# Editing a Minibinder Against a Roadblock/LAMTOR2 Domain Protein

The target is a Roadblock/LAMTOR2 domain-containing protein from Actinomycetes. Its binding site combines a helical surface, rich in small side chains, with neighboring loops that carry both hydrophobic and acidic residues.

Target sequence: MAKRAGAGLPGTPGGPGAGAAAVRPAEQAVVAELRSLRARVPQLGGSLVASVDGLLIAHDLPGSVEPAGMAAVTATGLSLAHRIAQTAHGGAFHEVVIRGVDGYVVIYAAGPTASLTVLADPDVNVGRLHLESRPAARAVAACLTGTRRP

Starting binder, a helical protein of 72 residues: SDAILYALYEIFKSHYKRLKKNPDKELAIKTMYYLKITAIELLSEFGKGDPLAEELMKKVREDYEEFLKEVQ

Structure prediction before any mutation:
């Protein structure tokens, strides 16, 4: 997905954010949380925060991953996971664990309107990953609601 | 099956409806572009050989063009 999306982007990539200073305090707080998470989980390869509709909020991703493309894929995946949970148990979505041959992708709810996605090495301790990432998702949610001031 | 194809399309439409209301129109358009690509790739993968998948991919493309007209 991300490696094939390098060409043909609509909405000229050079324009957005030039003078959008009003968004930076919440974004700065979220970036700080992502960097803190990386420091606490050595096998963390990167992370991303997006709205449930795929609006990119912040990221700490490796250069091989296109952030806007990953945000969109994550939103679609989260919507499918929510439908599965609703069908099976009638309950709300909590998190999705994708275990690939070359690593993990885990999507955590970060409040009702956003998500935290983490990428981790295949040898990561998944229990440790959850232990660190669930509080990070809650901290991100607090940043986005304004209860955590920059 | 047809159920997954309809689910993928309905997910796309749900994001479409909410993003129309987003005040940051440039970001909404960029997001919709990637959501369109994602929906088309999944419909193509899960609907290989199914005429319904082709029909829904066409609708996704048309919806994206309508989105551009409505938010610009």
């Amino acid at each position: 997905m991300a490696k094939r999306a390098g060409a043909g982007l609509p909405g000229t990539p050079g324009g957005p954010g030039a003078g959008a200073a009003a968004v930076r305090p919440a974004e700065q707080a979220v970036v700080a949380e992502l960097r803190s998470l990386r420091a606490r989980v050595p096998q963390l390869g990167g992370s991303l925060v997006a709205s449930v509709d795929g609006l990119l909020i912040a990221h700490d991703l490796p250069g091989s991953v296109e952030p806007a493309g990953m945000a969109a894929v994550t939103a679609t995946g989260l919507s499918l996971a929510h439908r599965i949970a609703q069908t099976a148990h009638g309950g709300a979505f909590h998190e999705v664990v994708i275990r690939g041959v070359d690593g993990y992708v885990v999507i955590y709810a970060a409040g009702p309107t956003a998500s935290l996605t983490v990428l981790a090495d295949p040898d990561v301790n998944v229990g440790r990953l959850h232990l660190e990432s669930r509080p990070a998702a809650r901290a991100v949610a607090a940043c986005l609601t304004g209860t955590r001031r920059p | 099956s047809d159920a997954i194809l309809y689910a993928l399309y309905e997910i796309f439409k749900s994001h479409y409806k909410r993003l129309k209301k987003n005040p940051d129109k440039e970001l909404a358009i960029k997001t919709m572009y990637y959501l369109k690509i994602t929906a088309i790739e999944l419909l193509s993968e899960f609907g290989k050989g199914d005429p319904l998948a082709e029909e829904l991919m066409k609708k996704v493309r048309e919806d994206y063009e309508e989105f551009l007209k409505e938010v610009q």

The helical part of the site runs from target Ala68 to Arg83, and the loops contribute Val52 through Leu56, along with Glu66. Each step edits the running best and is judged against it. All structures and outcomes come from comparing computed models, and none is measured.

## Step 1: His15 to Asn and Leu35 to Met

Changing binder His15 to Asn and Leu35 to Met gives a large predicted loss. In the starting design, His15 on the first helix rests against target Asp53 and hydrogen bonds to target Ser79, while Leu35 on the second helix covers target Ala72. The variant cannot be placed reliably on the target, so its contacts are unknown. Either edit could be responsible, and neither is kept.

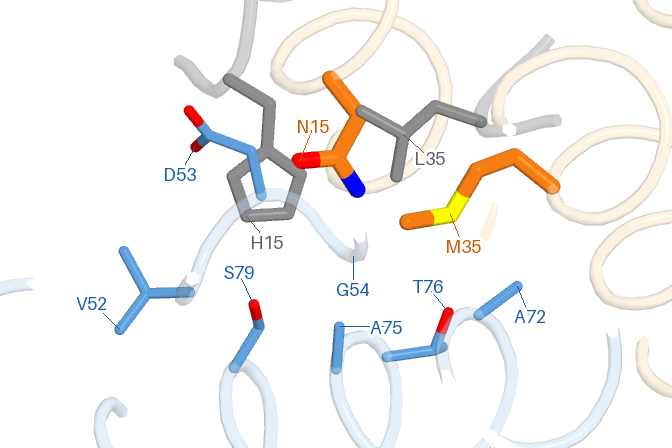
His15 to Asn and Leu35 to Met near target Asp53, Ala72 and Ser79, with old side chains in gray, new ones in orange and target residues in blue. Dashes in these pictures mark polar contacts in a single prediction; the text goes by what most predictions agree on, which may be fewer bonds.

## Step 2: Glu41 to Asp

Shortening binder Glu41 to Asp leaves predicted affinity about the same. Neither side chain makes a lasting contact with the target from this position on the second helix. The edit also preserves the negative charge, which may explain why it matters so little. The starting design remains the running best.

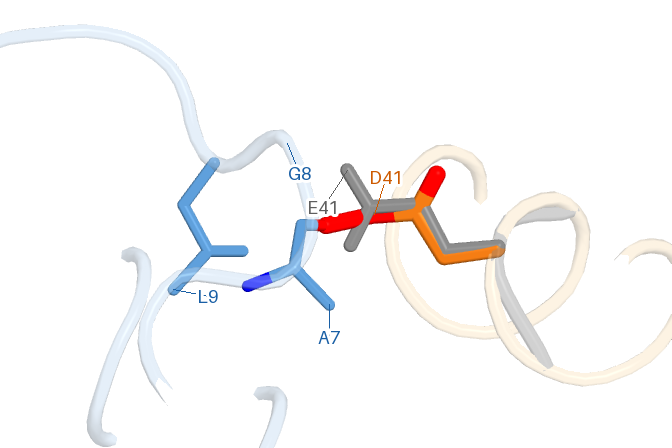
Glu41 to Asp near target Ala7, Gly8 and Leu9, with the old binder superimposed on the new pose.

## Step 3: His15 to Arg and Leu19 to Trp

With binder His15 changed to Arg and Leu19 to Trp, predicted affinity decreases. Leu19 lies one helical turn beyond His15 and touches target Asp53 and Leu55. Both replacements are larger and might crowd that loop, but the variant has no dependable binding geometry in which to check this. Both edits are dropped.

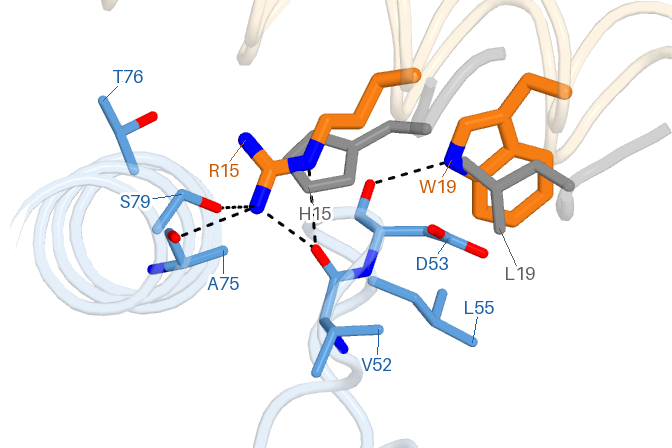
His15 to Arg and Leu19 to Trp, shown with target Asp53, Leu55 and Ser79.

## Step 4: Leu35 to Val

The single edit of binder Leu35 to Val is computed to be strongly unfavorable. Leucine reaches target Ala72, whereas the valine variant finds no convincing position on the target. Valine is also hydrophobic, but it is shorter, branches next to the backbone and is less suited to a helix. Because alanine projects so little, the binder probably has to supply the reach. Leu35 stays.

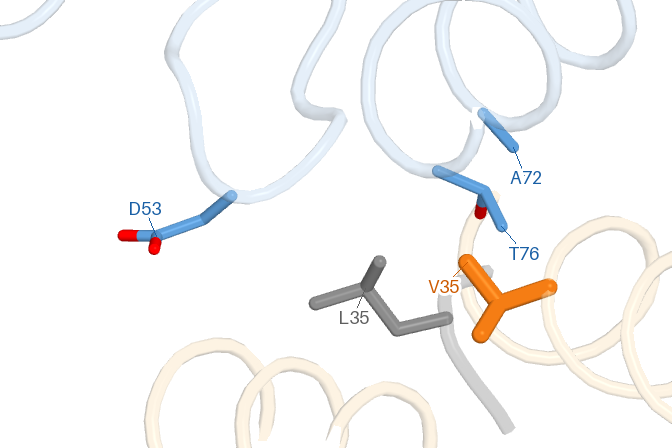
Leu35 to Val beside target Asp53, Ala72 and Thr76.

## Step 5: Ile11 to Trp, Glu26 to Trp, Tyr34 to Val and Leu35 to His

A binder combining Ile11 to Trp, Glu26 to Trp, Tyr34 to Val and Leu35 to His underperforms in silico by a wide margin. Before the edits, Ile11 nestles among target Ser79, Leu80 and Arg83, and Tyr34 lies against target Leu9, Glu66, Ala68 and Gly69. Binder Leu35 covers target Ala72, while Glu26 has no regular partner.

Contact surfaces on both helices change at once, and no reliable complex emerges. The loss cannot be assigned to any one edit, and all are discarded.

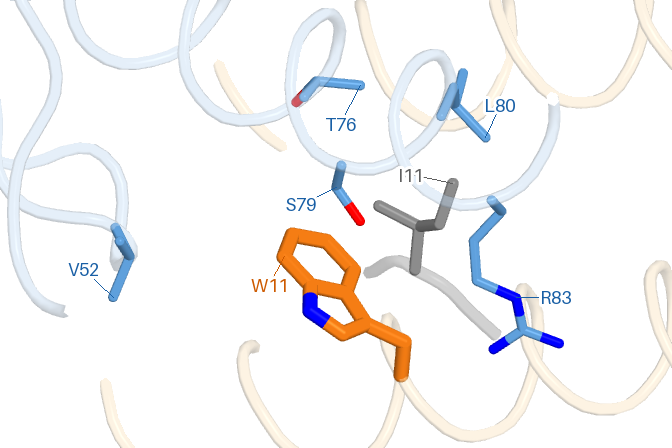
Ile11 to Trp with target Thr76, Ser79, Leu80 and Arg83.

## Step 6: Glu10 to Asp, Glu26 to Asp, Leu27 to Arg and Leu35 to Ser

Predicted affinity is lower after changing binder Glu10 to Asp, Glu26 to Asp, Leu27 to Arg and Leu35 to Ser. Originally, Glu10 only grazes target Arg83 and Glu26 makes no lasting contact, while the leucines meet target Leu55 and Ala72, respectively. Replacing those leucines with polar residues is a plausible cost, although the variant's placement is too uncertain to confirm it. The starting design is retained.

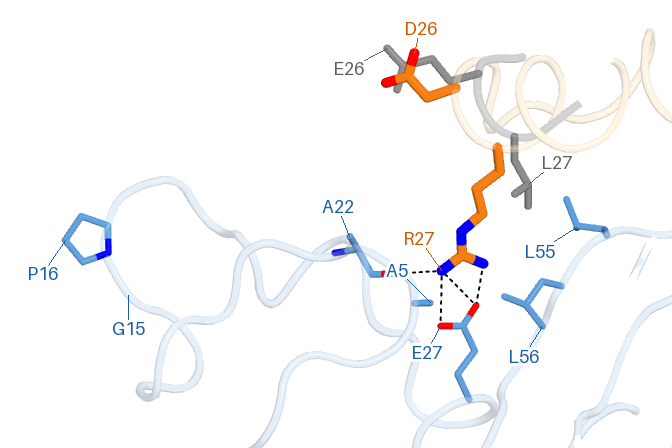
Leu27 to Arg and Glu26 to Asp on the binder, with target residues including Glu27, Leu55 and Leu56.

## Step 7: Arg18 to Lys and Leu27 to Gln

When binder Arg18 becomes Lys and Leu27 becomes Gln, predicted affinity increases. Lys18, on the first helix, still touches target Asp53 but lacks the salt bridge that arginine makes. Gln27, early in the second helix, keeps the contact with target Leu55 and adds a hydrogen bond to the backbone of target Leu56.

Glutamine suits an exposed loop because its methylene groups can lie against a side chain while its amide engages the backbone. That bond may outweigh the lost salt bridge, though the edits are not tested separately. Both enter the running best.

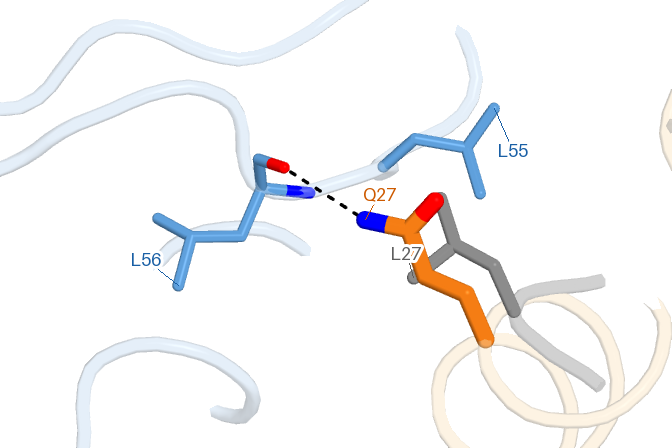
Leu27 to Gln beside target Leu55 and Leu56.

## Step 8: Ala7 to Asn, Lys18 to Tyr, Asn22 to Tyr and Tyr33 to His

Together, the binder edits Ala7 to Asn, Lys18 to Tyr, Asn22 to Tyr and Tyr33 to His produce a predicted loss. Asn7 hydrogen bonds to target Arg83, which alanine only brushes, but the running best's salt bridge from binder Glu10 to that arginine disappears. Tyr18 and Tyr22 keep their predecessors' contacts with target Asp53 and Leu55, respectively, and position 33 has no stable partner in either design.

Trading a charged pair for a neutral hydrogen bond may account for part of the loss. None of these edits is carried forward.

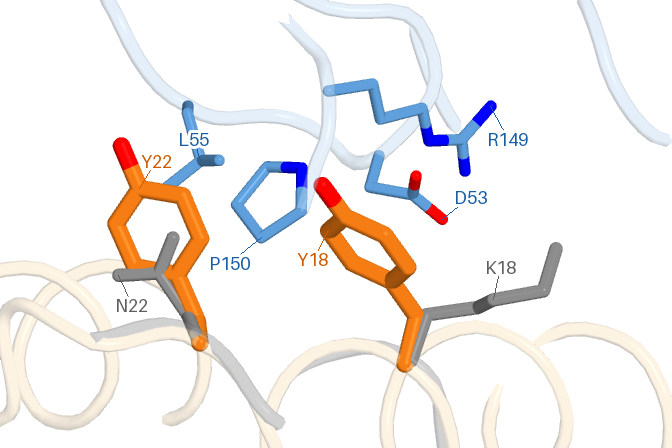
Lys18 to Tyr and Asn22 to Tyr near target Asp53, Leu55, Arg149 and Pro150, with the old binder overlaid on the new pose.

## Step 9: Glu41 to Asn

Replacing binder Glu41 with Asn is computed to be favorable. Neither residue holds a contact with the target, so the contacts do not explain the gain. Since the similarly sized Asp makes little difference in step 2, removal of the negative charge may be what matters. Asn41 joins the running best.

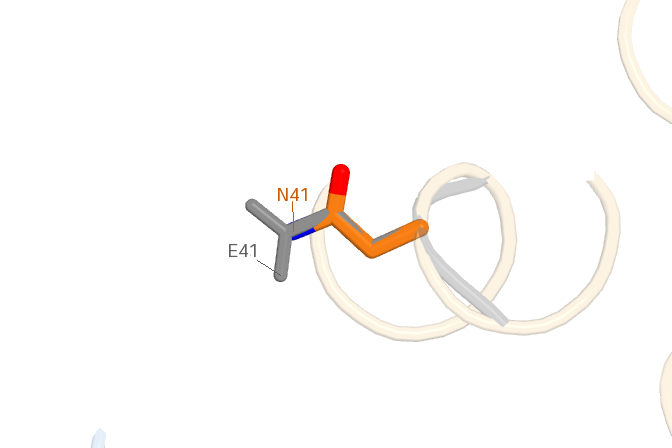
Glu41 to Asn, with the old binder overlaid on the new pose and no target residue near enough to draw.

## Step 10: Asn22 to Tyr and Leu35 to His

Editing binder Asn22 to Tyr and Leu35 to His lowers predicted affinity. Position 22, in the loop between the first two helices, touches target Leu55 either way. His35 still meets target Ala72 and adds a hydrogen bond to the backbone of target Asp53, but binder His15 loses its bond to target Ser79. A polar ring at position 35 may disturb its neighbors more than its own bond repays. The running best is unchanged.

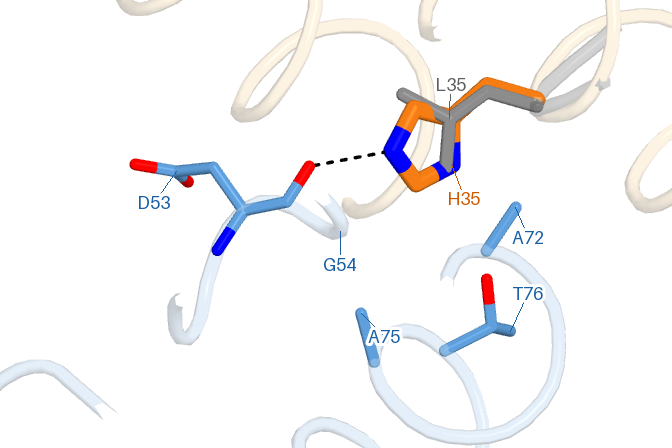
Leu35 to His among target Asp53, Gly54 and Ala72, with the old binder superimposed on the new pose.

## Step 11: His15 to Val

Predicted affinity decreases sharply when binder His15 alone is changed to Val. Histidine spans the gap between target Asp53 in the loop and Ser79 in the helix, and with valine there is no trustworthy model of the complex. Valine is shorter and its side chain cannot hydrogen bond, which suggests that this position needs reach, polarity or both. The edit is rejected.

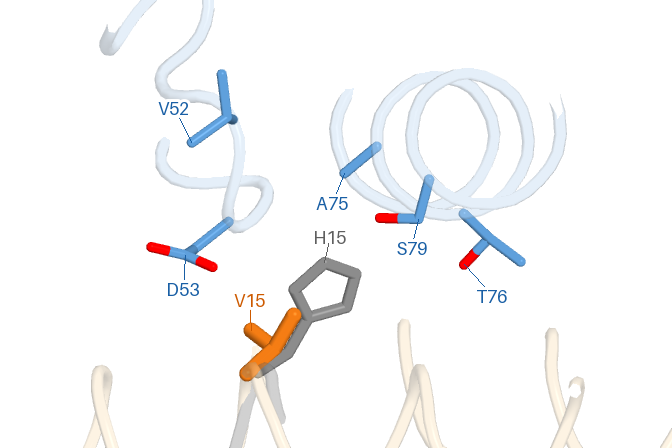
His15 to Val near target Val52, Asp53 and Ser79, with the variant placed on the earlier design's pose.

## Step 12: Leu35 to His and Lys36 to Ala

Pairing binder Leu35 to His with Lys36 to Ala brings a large predicted loss. His35 again touches target Ala72 and bonds to the Asp53 backbone, and binder His15 again loses its bond to target Ser79. Ala36 skims target Leu9, where lysine has no lasting contact. The binder also shifts, bringing its Lys30 against target Pro13 and its Tyr33 against target Leu9 and Pro13.

These added contacts evidently do not compensate. The repeated loss of the Ser79 bond points toward His35, although Ala36 may deepen the penalty. Neither edit is kept.

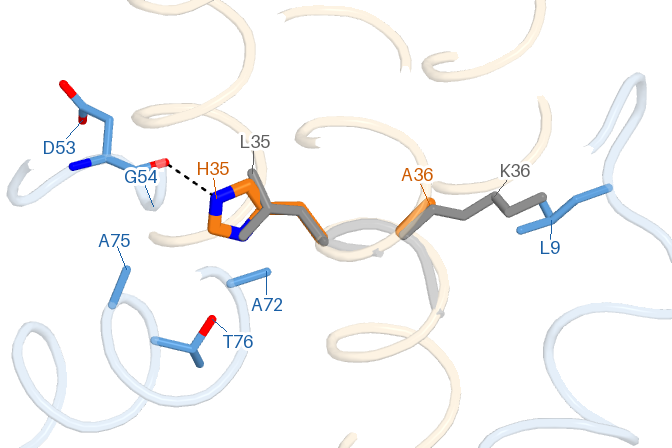
Leu35 to His and Lys36 to Ala near target Leu9, Asp53 and Ala72, with the old binder overlaid on the new pose.

## Step 13: His15 to Lys and Asn22 to Tyr

The binder with His15 changed to Lys and Asn22 to Tyr outperforms the running best in silico. Lys15 preserves the contact with target Asp53 and the hydrogen bond to Ser79. It also reaches target Ala75 and bonds to the backbone of Val52. Its flexible chain and terminal amino group seem well suited to linking the target's loop and helix, and its charge complements the nearby aspartate.

Tyr22 touches target Leu55, as asparagine does. The new contacts suggest Lys15 as the source of the gain, but no variant isolates it. Both edits are carried forward.

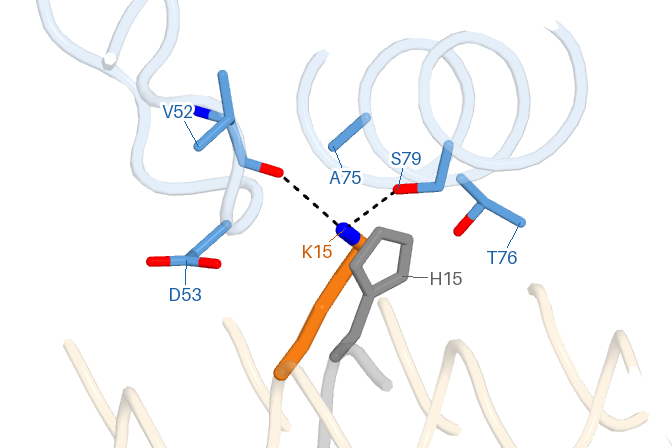
His15 to Lys among target Val52, Asp53, Ala75 and Ser79.

## Step 14: Lys15 to Phe and Tyr64 to Phe

Predicted affinity is much lower with binder Lys15 changed to Phe and Tyr64 to Phe. Phe15 lies against target Asp53, Ala75 and Thr76 but cannot make lysine's hydrogen bonds to Val52 and Ser79. Binder Ile11 loses contact with target Thr76, while binder Lys18 gains a salt bridge to Asp53.

Position 64, on the third helix, has no consistent target contact before or after. The missing hydrogen bonds are therefore the likelier cause, though an effect on the binder's fold is possible. Both edits are dropped.

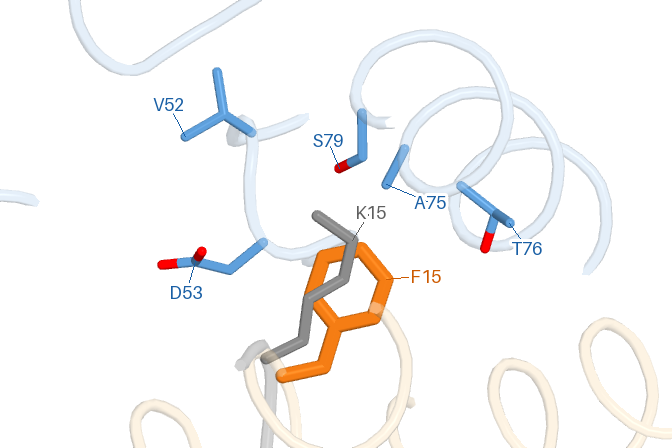
Lys15 to Phe with target Asp53, Ala75, Thr76 and Ser79.

## Step 15: Lys15 to Phe and Gln27 to Arg

Changing binder Lys15 to Phe and Gln27 to Arg is computed to be unfavorable. Phe15 again gives up lysine's hydrogen bonds, with the same changes at binder Ile11 and Lys18. Arg27 keeps the bond to the backbone of target Leu56 and forms a salt bridge with target Glu27, but no longer rests on Leu55.

The loss is smaller than in step 14, perhaps because Arg27 helps or because binder Tyr64 is intact. The running best keeps Lys15 and Gln27.

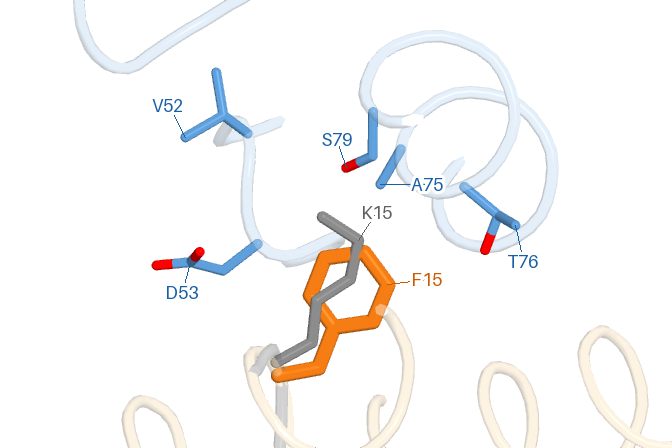
Lys15 to Phe beside target Val52, Asp53, Ala75 and Ser79.

## Step 16: Lys13 to Leu, Ile37 to Leu, Leu42 to Phe and Glu65 to Lys

The binder edits Lys13 to Leu, Ile37 to Leu, Leu42 to Phe and Glu65 to Lys yield a predicted gain. On the second helix, Leu42 scarcely reaches target Thr76, whereas the larger Phe42 settles against it. Positions 13, 37 and 65, one on each helix, have no lasting target contact in either form. Fuller coverage of Thr76 is a reasonable explanation, but the other edits could act through the binder's fold or charge. All four are kept.

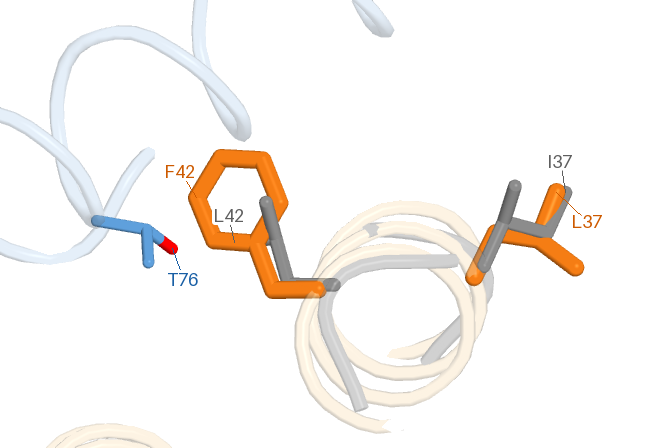
Leu42 to Phe and Ile37 to Leu, shown with target Thr76.

## What this target wants from a binder

The design from step 16 is the best overall, with a confidently modelled interface and much higher predicted affinity than the start. It carries Leu13, Lys15, Lys18, Tyr22, Gln27, Leu37, Asn41, Phe42 and Lys65 in place of the original residues.

Final binder: SDAILYALYEIFLSKYKKLKKYPDKEQAIKTMYYLKLTAINFLSEFGKGDPLAEELMKKVREDYKEFLKEVQ

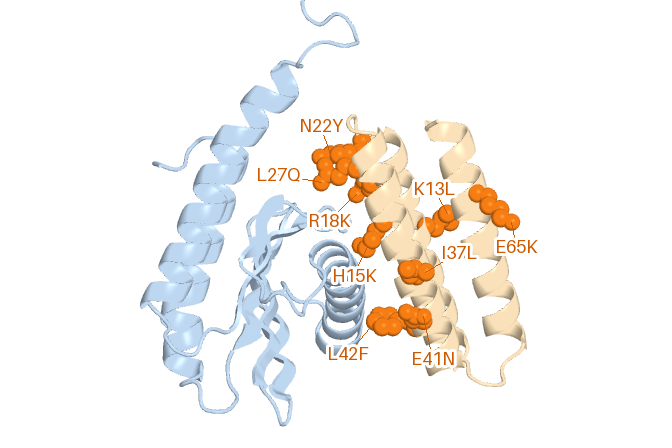
The final complex, with the target in pale blue, the binder in pale orange and side chains that differ from the start as orange spheres.

At the center of the site, the predictions favor a hydrogen bond donor at binder position 15 that reaches target Ser79, ideally lysine, which also engages the Val52 backbone. Designs with Val or Phe there fare poorly. Polarity may not be enough, since Asn and Arg also lose, each alongside another edit. At binder position 35, the predictions favor leucine over target Ala72. Valine alone is costly, and every combination containing Met, Ser or His loses.

Along the target's loop, the favored binder surrounds Leu55 with its Leu19, Tyr22, Gln27 and Thr31, and Gln27 also bonds to the Leu56 backbone. Along the target's helix, binder Ile4, Ile11, Tyr34, Thr38 and Phe42 supply largely nonpolar surface, while Glu10 pairs with target Arg83. These roles rest on modelled contacts, as none is tested by a single edit. Away from the contacts, neutral Asn is preferred to an acid at binder position 41.

The exchange to avoid is a new contact that displaces an established one. In these predictions, designs that give up the hydrogen bond to target Ser79 or the salt bridge to target Arg83 lose ground even when they gain other polar interactions.